Designing a nanobody against a Ligilactobacillus murinus transcriptional regulator

The target was a transcriptional regulator from Ligilactobacillus murinus, possibly just one domain of it: MSNERDPLFMICPFTTTSRVVSGKWAVLVLFFLKDGPKRFGQLKKLLPDIAETTLTKQLRQLEKDKLIKRQVYPEVPPRVEYYLSPQGEAFKKVLDSIEEWGTNYIKYLQQTDN

The starting nanobody, numbered sequentially along its chain, was: QVQLVESGGGSAQPGGSLRLSCAVSGSIFLINRMGWFRQAPGKQRELVARIGVFIEKINYADSVKGRFTISRDNGWNTVYLQSNSLKPEDSAVYYCNVAAVLLSRLENEDYWGQGTQVTVSS

Here is the predicted structure of the unmutated complex.
């Protein structure tokens, strides 16, 4: 993935966006952070079948792509929360459009599969 | 909000078969798991079969393994339970269950159908 050469990455907005939010979990994690910070355990409860290592990797990749941030609060034990970065906040409009279009597309598919 | 509609229940003879269906509708963001539970008179509700949606993992109660098959429509919100080699002990109200996150509420919760009666004559 990180070694794959794509001549349109960082040039074409569609290819760049696709690479950043690729995979089964990226868009879902971003969606769940729309309403505020969440701890790892809260995200795991929303997606109970995701492996912990998979969720960890997904969170690290989103942080590396600067779409989310990680905050450590100096409690005992420490509390760690994930939240949308300014770029992640700006992505909310994209998430809203995906949800709207996807909802209508699902209705269409259900009607055509009589 | 969320509506689960079971169908396909009824009466069967021992050794017979029934196919239960559950149609799920409503303002659902995602479904994590779908399944069937049952409750016989005087007994607690028990898991019969469950299938994960994102990670397709199937679990069966020991009492139904090899006889019941859970499945779902790809891309559609319907889950099925093919119940073969029915026994009188399988008589119960069967409930459809989904663990889901709604568009209006970002929490993973269990939702239940009203139930469908399965009666296997002795």
């Amino acid at each position: 993935m990180s070694n794959e050469r794509d001549p349109l990455f960082m040039i074409c907005p569609f290819t760049t966006t696709s690479r950043v939010v690729s995979g089964k979990w990226a868009v879902l994690v971003l969606f769940f952070l729309k309403d505020g910070p969440k701890r790892f355990g809260q995200l795991k409860k929303l997606l109970p079948d995701i492996a912990e290592t998979t969720l960890t990797k997904q969170l690290r990749q989103l942080e590396k792509d600067k779409l989310i941030k990680r905050q450590v609060y100096p409690e005992v034990p420490p509390r760690v929360e994930y939240y949308l970065s300014p770029q992640g906040e700006a992505f909310k409009k994209v998430l809203d459009s995906i949800e709207e279009w996807g909802t209508n597309y699902i209705k269409y598919l259900q009607q055509t599969d009589n | 909000q969320v509506q689960l509609v079971e169908s396909g229940g009824g009466s069967a003879q021992p050794g017979g078969s029934l196919r239960l269906s559950c149609a799920v509708s409503g303002s659902i963001f995602l479904i994590n798991r779908m399944g069937w539970f049952r409750q016989a008179p005087g007994k607690q509700r028990e898991l019969v079969a469950r299938i994960g949606v994102f990670i397709e993992k199937i679990n069966y109660a020991d009492s139904v393994k090899g006889r019941f098959t859970i499945s779902r429509d790809n891309g559609w919100n319907t889950v099925y339970l093919q119940s073969n080699s029915l026994k009188p002990e399988d008589s119960a109200v069967y409930y459809c269950n989904v663990a889901a996150v709604l568009l209006s509420r970002l929490e993973n919760e269990d939702y239940w159908g009203q139930g469908t009666q399965v009666t296997v004559s002795s």

All the structures and outcomes here came from computational prediction, and none was measured in a laboratory.

The first design made the substitution Phe29→Trp in the binder's CDR1. The starting nanobody, our current lead, could not be placed reliably on the target, so Phe29 had no known partners. The design ranked worse. The larger ring left the placement uncertain, and there were no contacts to explain the drop.

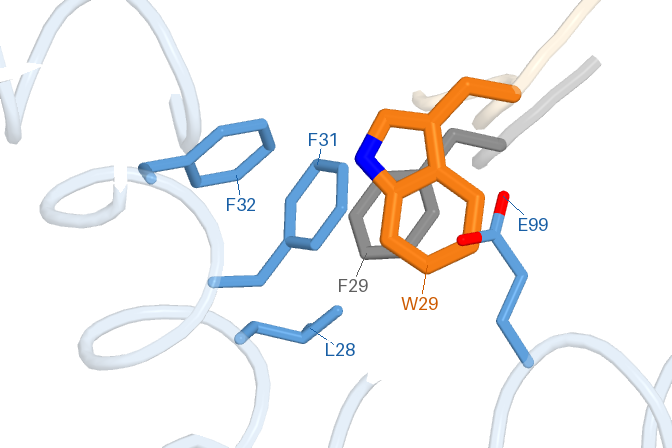
Phe29→Trp is shown with target Leu28, Phe31, Phe32 and Glu99, with the old side chain in gray, the new one in orange and the target's residues in blue. Here and below, any dashes link polar atoms that lie close in one sampled model; the text goes by what most predictions agree on, which may be fewer bonds.

The second design paired Phe29→Leu with Asn32→Asp, two CDR1 positions with no established contacts. It scored below the current lead and also lacked a dependable pose. We could not separate the loss of a ring from the addition of a negative charge.

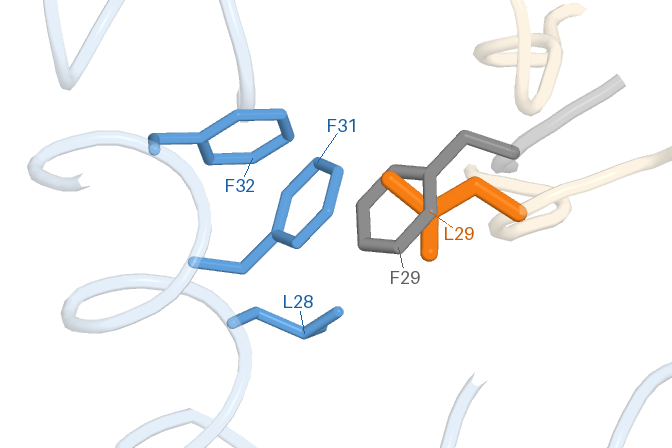
Phe29→Leu is shown with target Leu28, Phe31 and Phe32.

Next came Phe29→Tyr, which added only a hydroxyl to that same unplaced ring. This was predicted to weaken binding. No clear interface emerged, so even this conservative substitution lost ground for reasons we could not see.

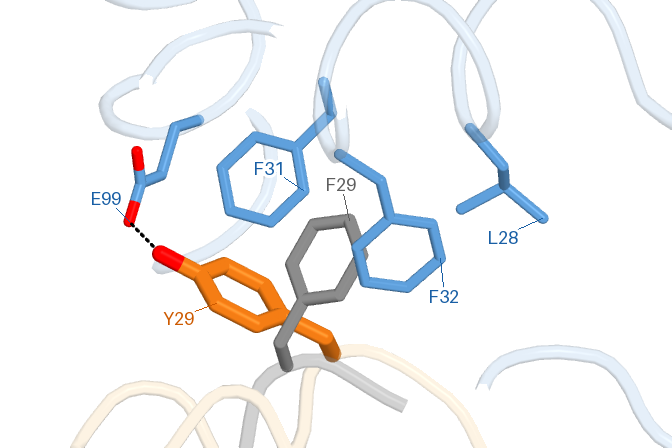
Phe29→Tyr appears beside target Leu28, Phe31, Phe32 and Glu99.

In CDR2, Ile55→Trp replaced a branched side chain whose partners were likewise unknown. The result was a poorer predicted binder. Tryptophan offered more surface to bury, but the nanobody still found no definite place on the target.

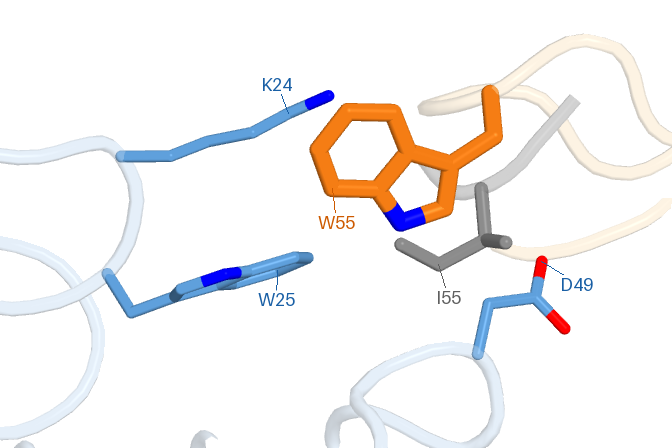
Ile55→Trp is drawn with target Lys24, Trp25 and Asp49.

Back in CDR1, Phe29→Leu was combined with Asn32→Phe, again with no known contacts at either position. The modelled interaction got weaker. The pose remained unresolved, and neither substitution could be blamed individually.

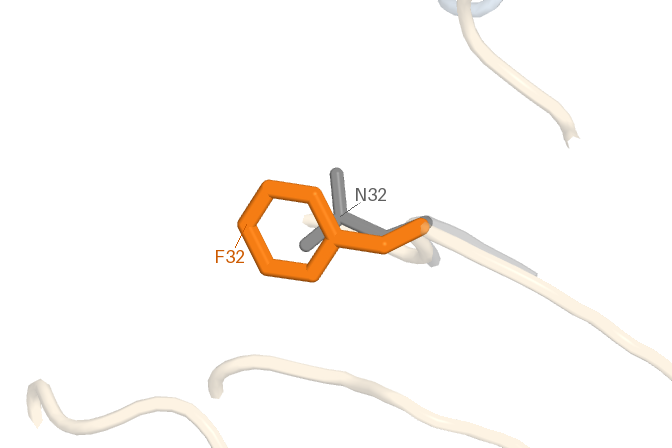
Asn32→Phe is shown with the old binder laid onto the new pose, and no target residue is close enough to draw.

Moving to CDR3, Asn108→Gly removed a polar side chain that had no assigned partner. This design ranked worse than the current lead. Glycine can loosen a loop, but without a trustworthy pose that explanation remained a guess.

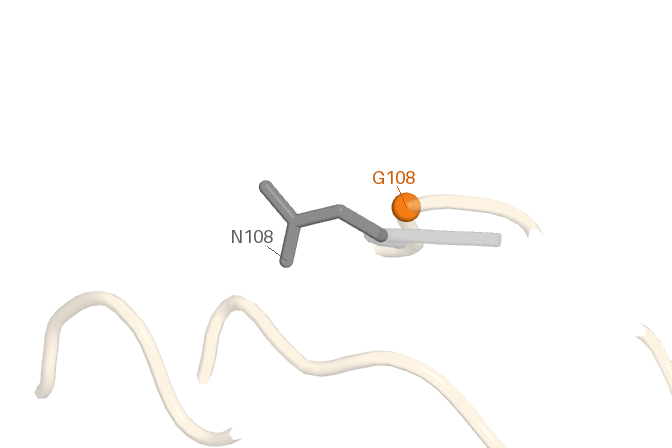
Asn108→Gly is shown with the old binder laid onto the new pose, with no target residue near enough to appear.

In the same loop, Leu106→Val shortened a hydrophobic side chain whose contacts were also undefined. It scored below the current lead. The placement stayed doubtful and offered no structural reason, and the starting sequence remained the one to beat.

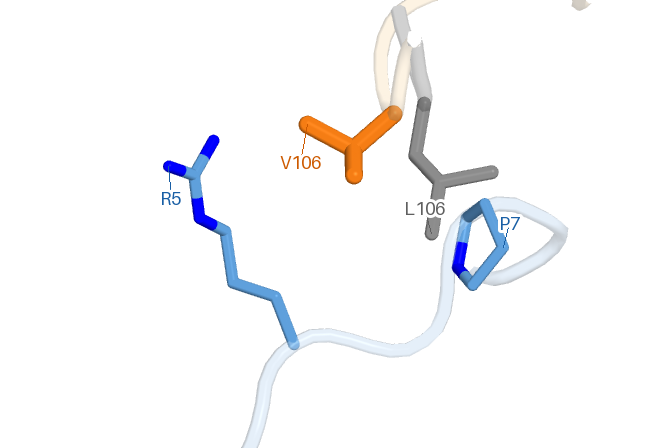
Leu106→Val is shown near target Arg5 and Pro7, with the old binder laid onto the new pose.

Then Leu103→Arg put a positive charge in CDR3, in place of a leucine with no known partner. The modelled interaction got stronger, and a defined pose appeared. Arg103 lay against target Phe31 and Glu99 and formed a salt bridge with that helical glutamate, despite the like charge of target Lys34 nearby. Arginine probably suited this spot because its long stem could rest on a ring while its tip reached an acid. This design became the current lead.

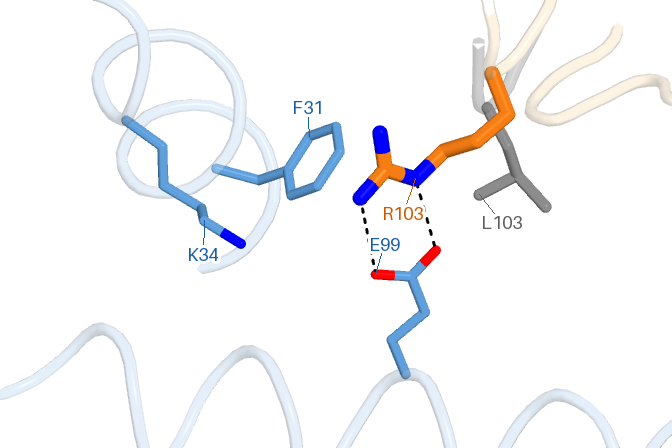
Leu103→Arg is shown with target Phe31, Lys34 and Glu99.

With Arg103 in place, Phe29→Trp was tried again. We could now see the binder's Phe29 resting on two rings in a target helix, Phe31 and Phe32. The substitution was predicted to weaken binding. Trp29 kept only target Phe31, although binder Ile55 gained contact with target Asp49. The bulkier ring may have fitted this aromatic patch less well.

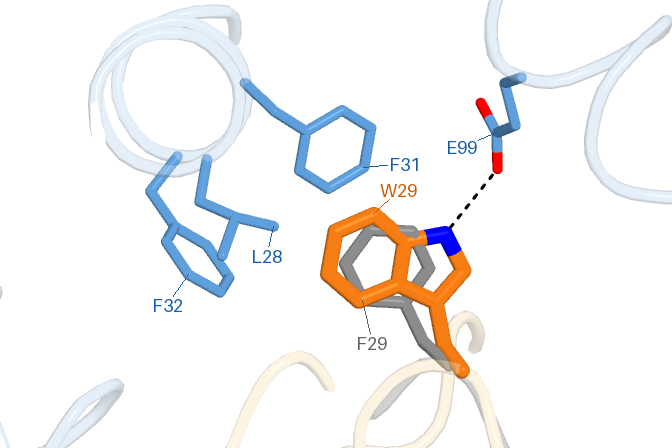
Phe29→Trp is drawn among target Leu28, Phe31, Phe32 and Glu99.

The following design combined Arg103→Leu with Glu107→Gly. Arg103 had held the salt bridge to target Glu99 and leaned on Phe31, while binder Glu107 only grazed target Leu46. The design ranked far worse, and its pose became uncertain. Losing the arginine was the likely cause, since every earlier design with Leu103 had also lacked a reliable pose, but the glycine may have contributed.

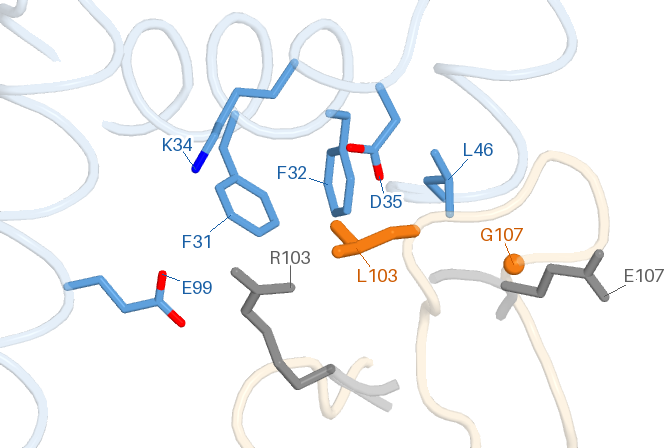
Arg103→Leu and Glu107→Gly are laid onto the earlier design's pose, near target Phe31, Lys34, Leu46 and Glu99.

Another pair was Ile55→Met with Leu106→Arg. Binder Ile55 had brushed target Asp49, and Leu106 had sat against target Phe31. This was a far poorer predicted binder, with no dependable interface left. A second arginine may have been unwelcome on a hydrophobic patch close to target Lys34, though the methionine's share was unknown.

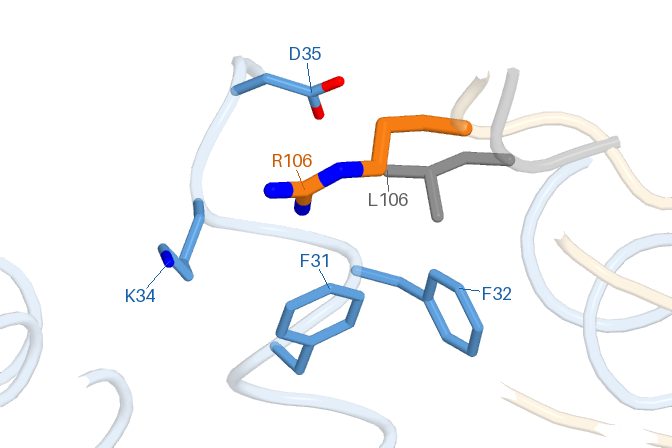
Leu106→Arg is shown with target Phe31, Phe32, Lys34 and Asp35.

Phe54→Tyr was then tested alongside Leu106→Ala. Phe54, in CDR2, had nestled against target Trp25 and Leu28 and hydrogen bonded through its backbone to Lys24, while Leu106 touched target Phe31. The modelled interaction got far weaker, and the nanobody could no longer be placed with confidence. A hydroxyl in a nonpolar site could have been responsible, as could the surface lost at position 106, or both.

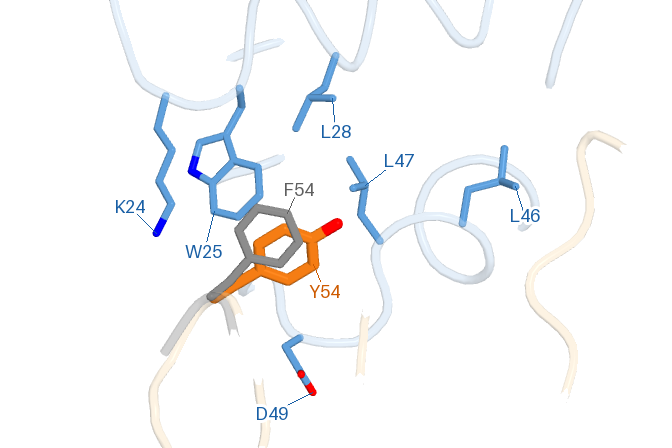
Phe54→Tyr is shown with target Lys24, Trp25, Leu28 and Asp49 among its neighbors.

Also in CDR2, Gly52→Arg added a long side chain where the glycine had made only glancing contact with target Asp49. The design scored above the current lead. Arg52 lay against that loop aspartate and formed a salt bridge with it, and binder Ile55 settled against it too. The gain probably came from giving the acid a positive partner. The current lead now carried Arg52 and Arg103.

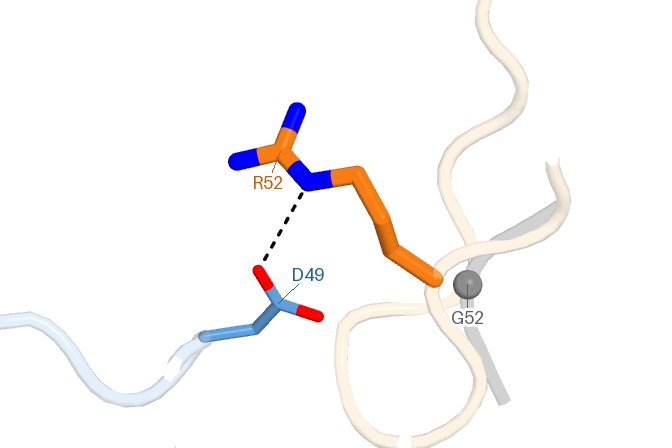
Gly52→Arg is shown with target Asp49.

Arg52→Asn then put a shorter, neutral side chain in place of the one paired with target Asp49. It ranked worse. Asn52 still touched the aspartate but could not form a salt bridge, which suggested that charge mattered here beyond simple contact.

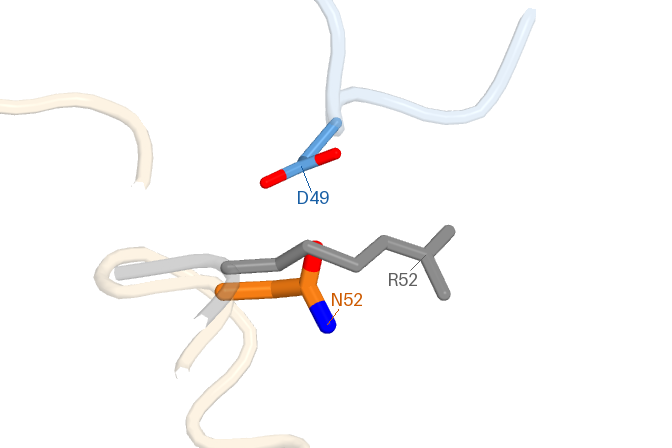
Arg52→Asn appears beside target Asp49.

Returning to CDR1, Phe29→Ser removed the ring that spanned target Phe31 and Phe32. This was predicted to weaken binding greatly. Ser29 reached only Phe31, and the interface shifted around it. Binder Val101 and Leu106 met target Phe32, and binder Asn77 hydrogen bonded to target Gln110, while Arg103 moved away from target Phe31 and Lys34. Those new contacts apparently could not replace a well-fitted ring. With tryptophan and tyrosine also having fared worse, phenylalanine seemed to have the size and nonpolar character this site favored.

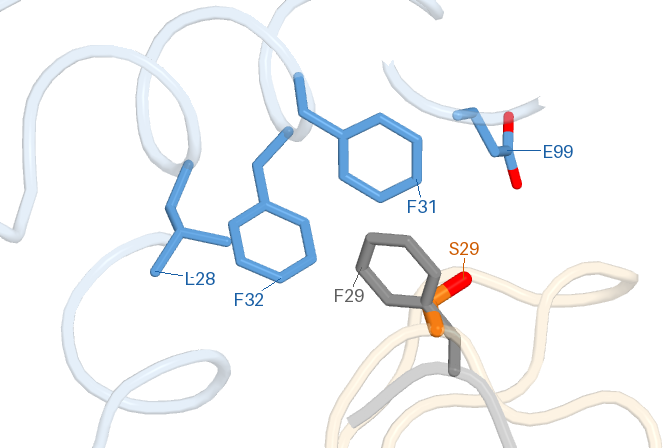
Phe29→Ser is drawn with target Leu28, Phe31, Phe32 and Glu99.

Next was Asn32→Asp on its own. The binder's Asn32 had hydrogen bonded to the backbone of target Leu46 and rested on Pro48. The design scored far below the current lead and lost its defined pose. Aspartate has nearly the same shape, but it cannot donate a hydrogen bond to a backbone carbonyl, and its charge may have been repelled by target Asp49. Either could explain so large an effect from so small a change.

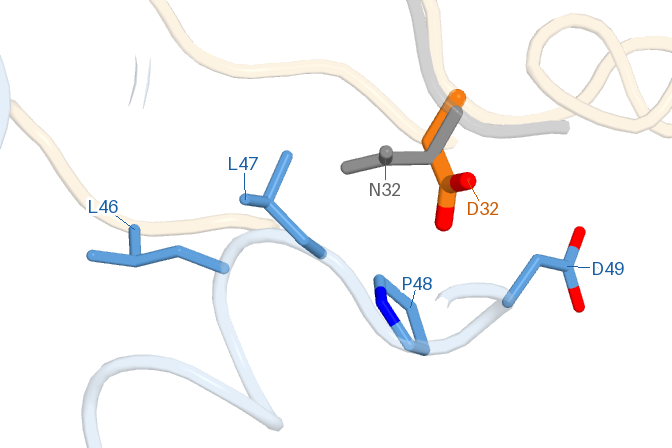
Asn32→Asp is shown with target Leu46, Leu47, Pro48 and Asp49.

The next design joined Val53→Pro in CDR2 with Ala99→Glu in CDR3. Neither original residue had kept up any contact with the target. The result was a better predicted binder. Pro53 still had no steady partner, and the binder's new Glu99 only skimmed target Pro48. Elsewhere, binder Arg33 came to rest on Pro48, Phe29 lost target Phe32, and Phe54 stopped packing against target Lys24. These contacts did not clearly explain the gain. Proline may have stiffened CDR2, or the glutamate may have helped position Arg33, but neither was tested alone. Both substitutions entered the current lead.

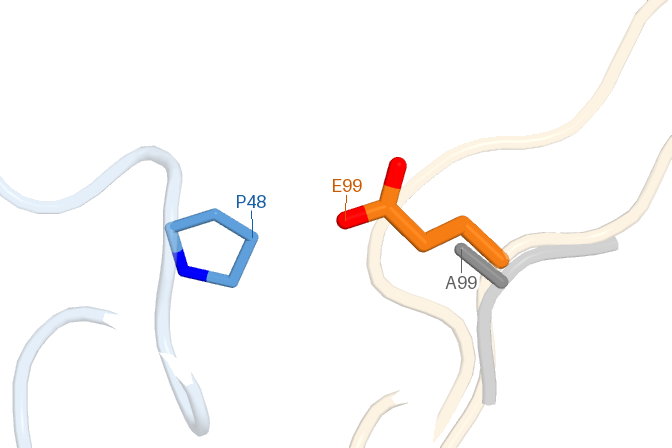
Ala99→Glu in the binder is shown with target Pro48.

Asn32→Ser was then combined with Leu106→Ile. Asn32 had been bonded to the backbone of target Leu46 and in contact with Pro48, and Leu106 lay on target Phe31. The design ranked far worse. Ser32 kept Pro48 but lost the hydrogen bond, while Ile106 touched target Phe31, Phe32 and Leu46. Binder Arg33 came away from Pro48, and Arg103 from Phe31. The missing hydrogen bond was a plausible cause, in keeping with the Asp32 result, although the isoleucine could also have displaced its neighbors.

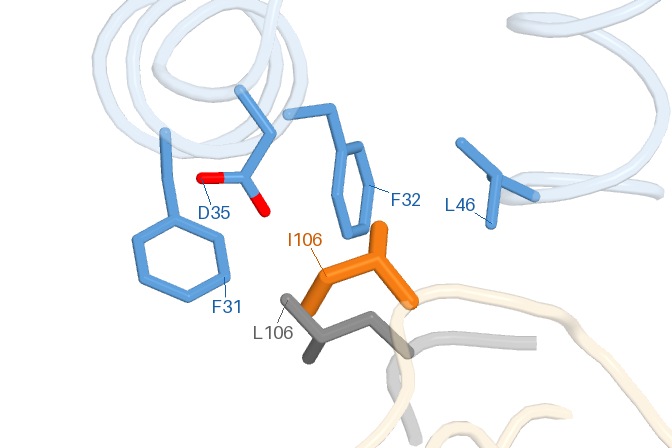
Leu106→Ile is shown with target Phe31, Phe32, Asp35 and Leu46.

Arg52→Asn was revisited in the lead carrying Pro53 and Glu99, where the arginine still lay against target Asp49 and formed its salt bridge. This time the modelled interaction got far weaker. Asn52 touched the aspartate and hydrogen bonded to it, and binder Phe29 regained target Phe32, but Arg33 lost target Pro48 and Ile55 lost Asp49. A neutral hydrogen bond appeared to be a poor replacement for the charge pair, which may also have steadied the surrounding contacts.

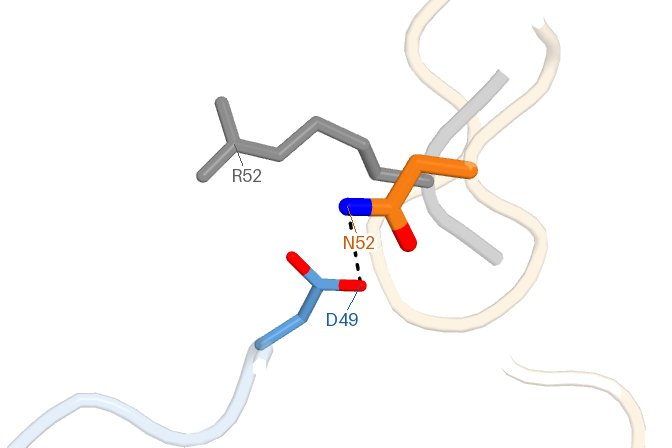
Arg52→Asn is drawn next to target Asp49.

The best design overall therefore carried Gly52→Arg, Val53→Pro, Ala99→Glu and Leu103→Arg. It ranked far better than the starting nanobody, and its interface was predicted with confidence.

Its sequence was: QVQLVESGGGSAQPGGSLRLSCAVSGSIFLINRMGWFRQAPGKQRELVARIRPFIEKINYADSVKGRFTISRDNGWNTVYLQSNSLKPEDSAVYYCNVEAVLRSRLENEDYWGQGTQVTVSS

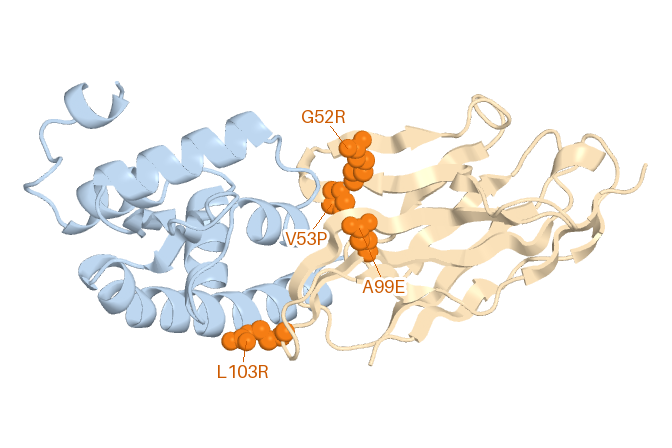
The whole final complex is shown with the target in pale blue, the binder in pale orange and the side chains that differ from the start as orange spheres.

So what did this target want from a binder? The predictions favored positive charges facing two of its acids, with Arg103 reaching target Glu99, and Arg52, alongside Arg33, pairing with target Asp49. They also favored well-fitted nonpolar side chains on its helical surface. Binder Phe29 and Leu106 covered target Phe31, Leu30 met target Phe32, and Phe54 lay against target Trp25, Leu28 and Leu47. Asparagines supplied hydrogen bonds to the target's backbone, Asn32 at Leu46 and Asn108 at Kys45's position in the helix, that is, Lys45. Pro53 and the binder's Glu99 were favored as a pair, perhaps for shaping the loops.

The predictions argued against neutral residues at binder positions 52 and 103, a larger, smaller or more polar side chain at 29, and an acid at 32. Every design that altered Phe54 or Leu106 also ranked worse, though most included a second substitution. Extra contacts alone were a poor guide, since several designs gained them and still scored below the current lead. What the predictions favored most clearly was keeping the aromatic fit and the backbone hydrogen bond from Asn32 while giving each of the two target acids an arginine.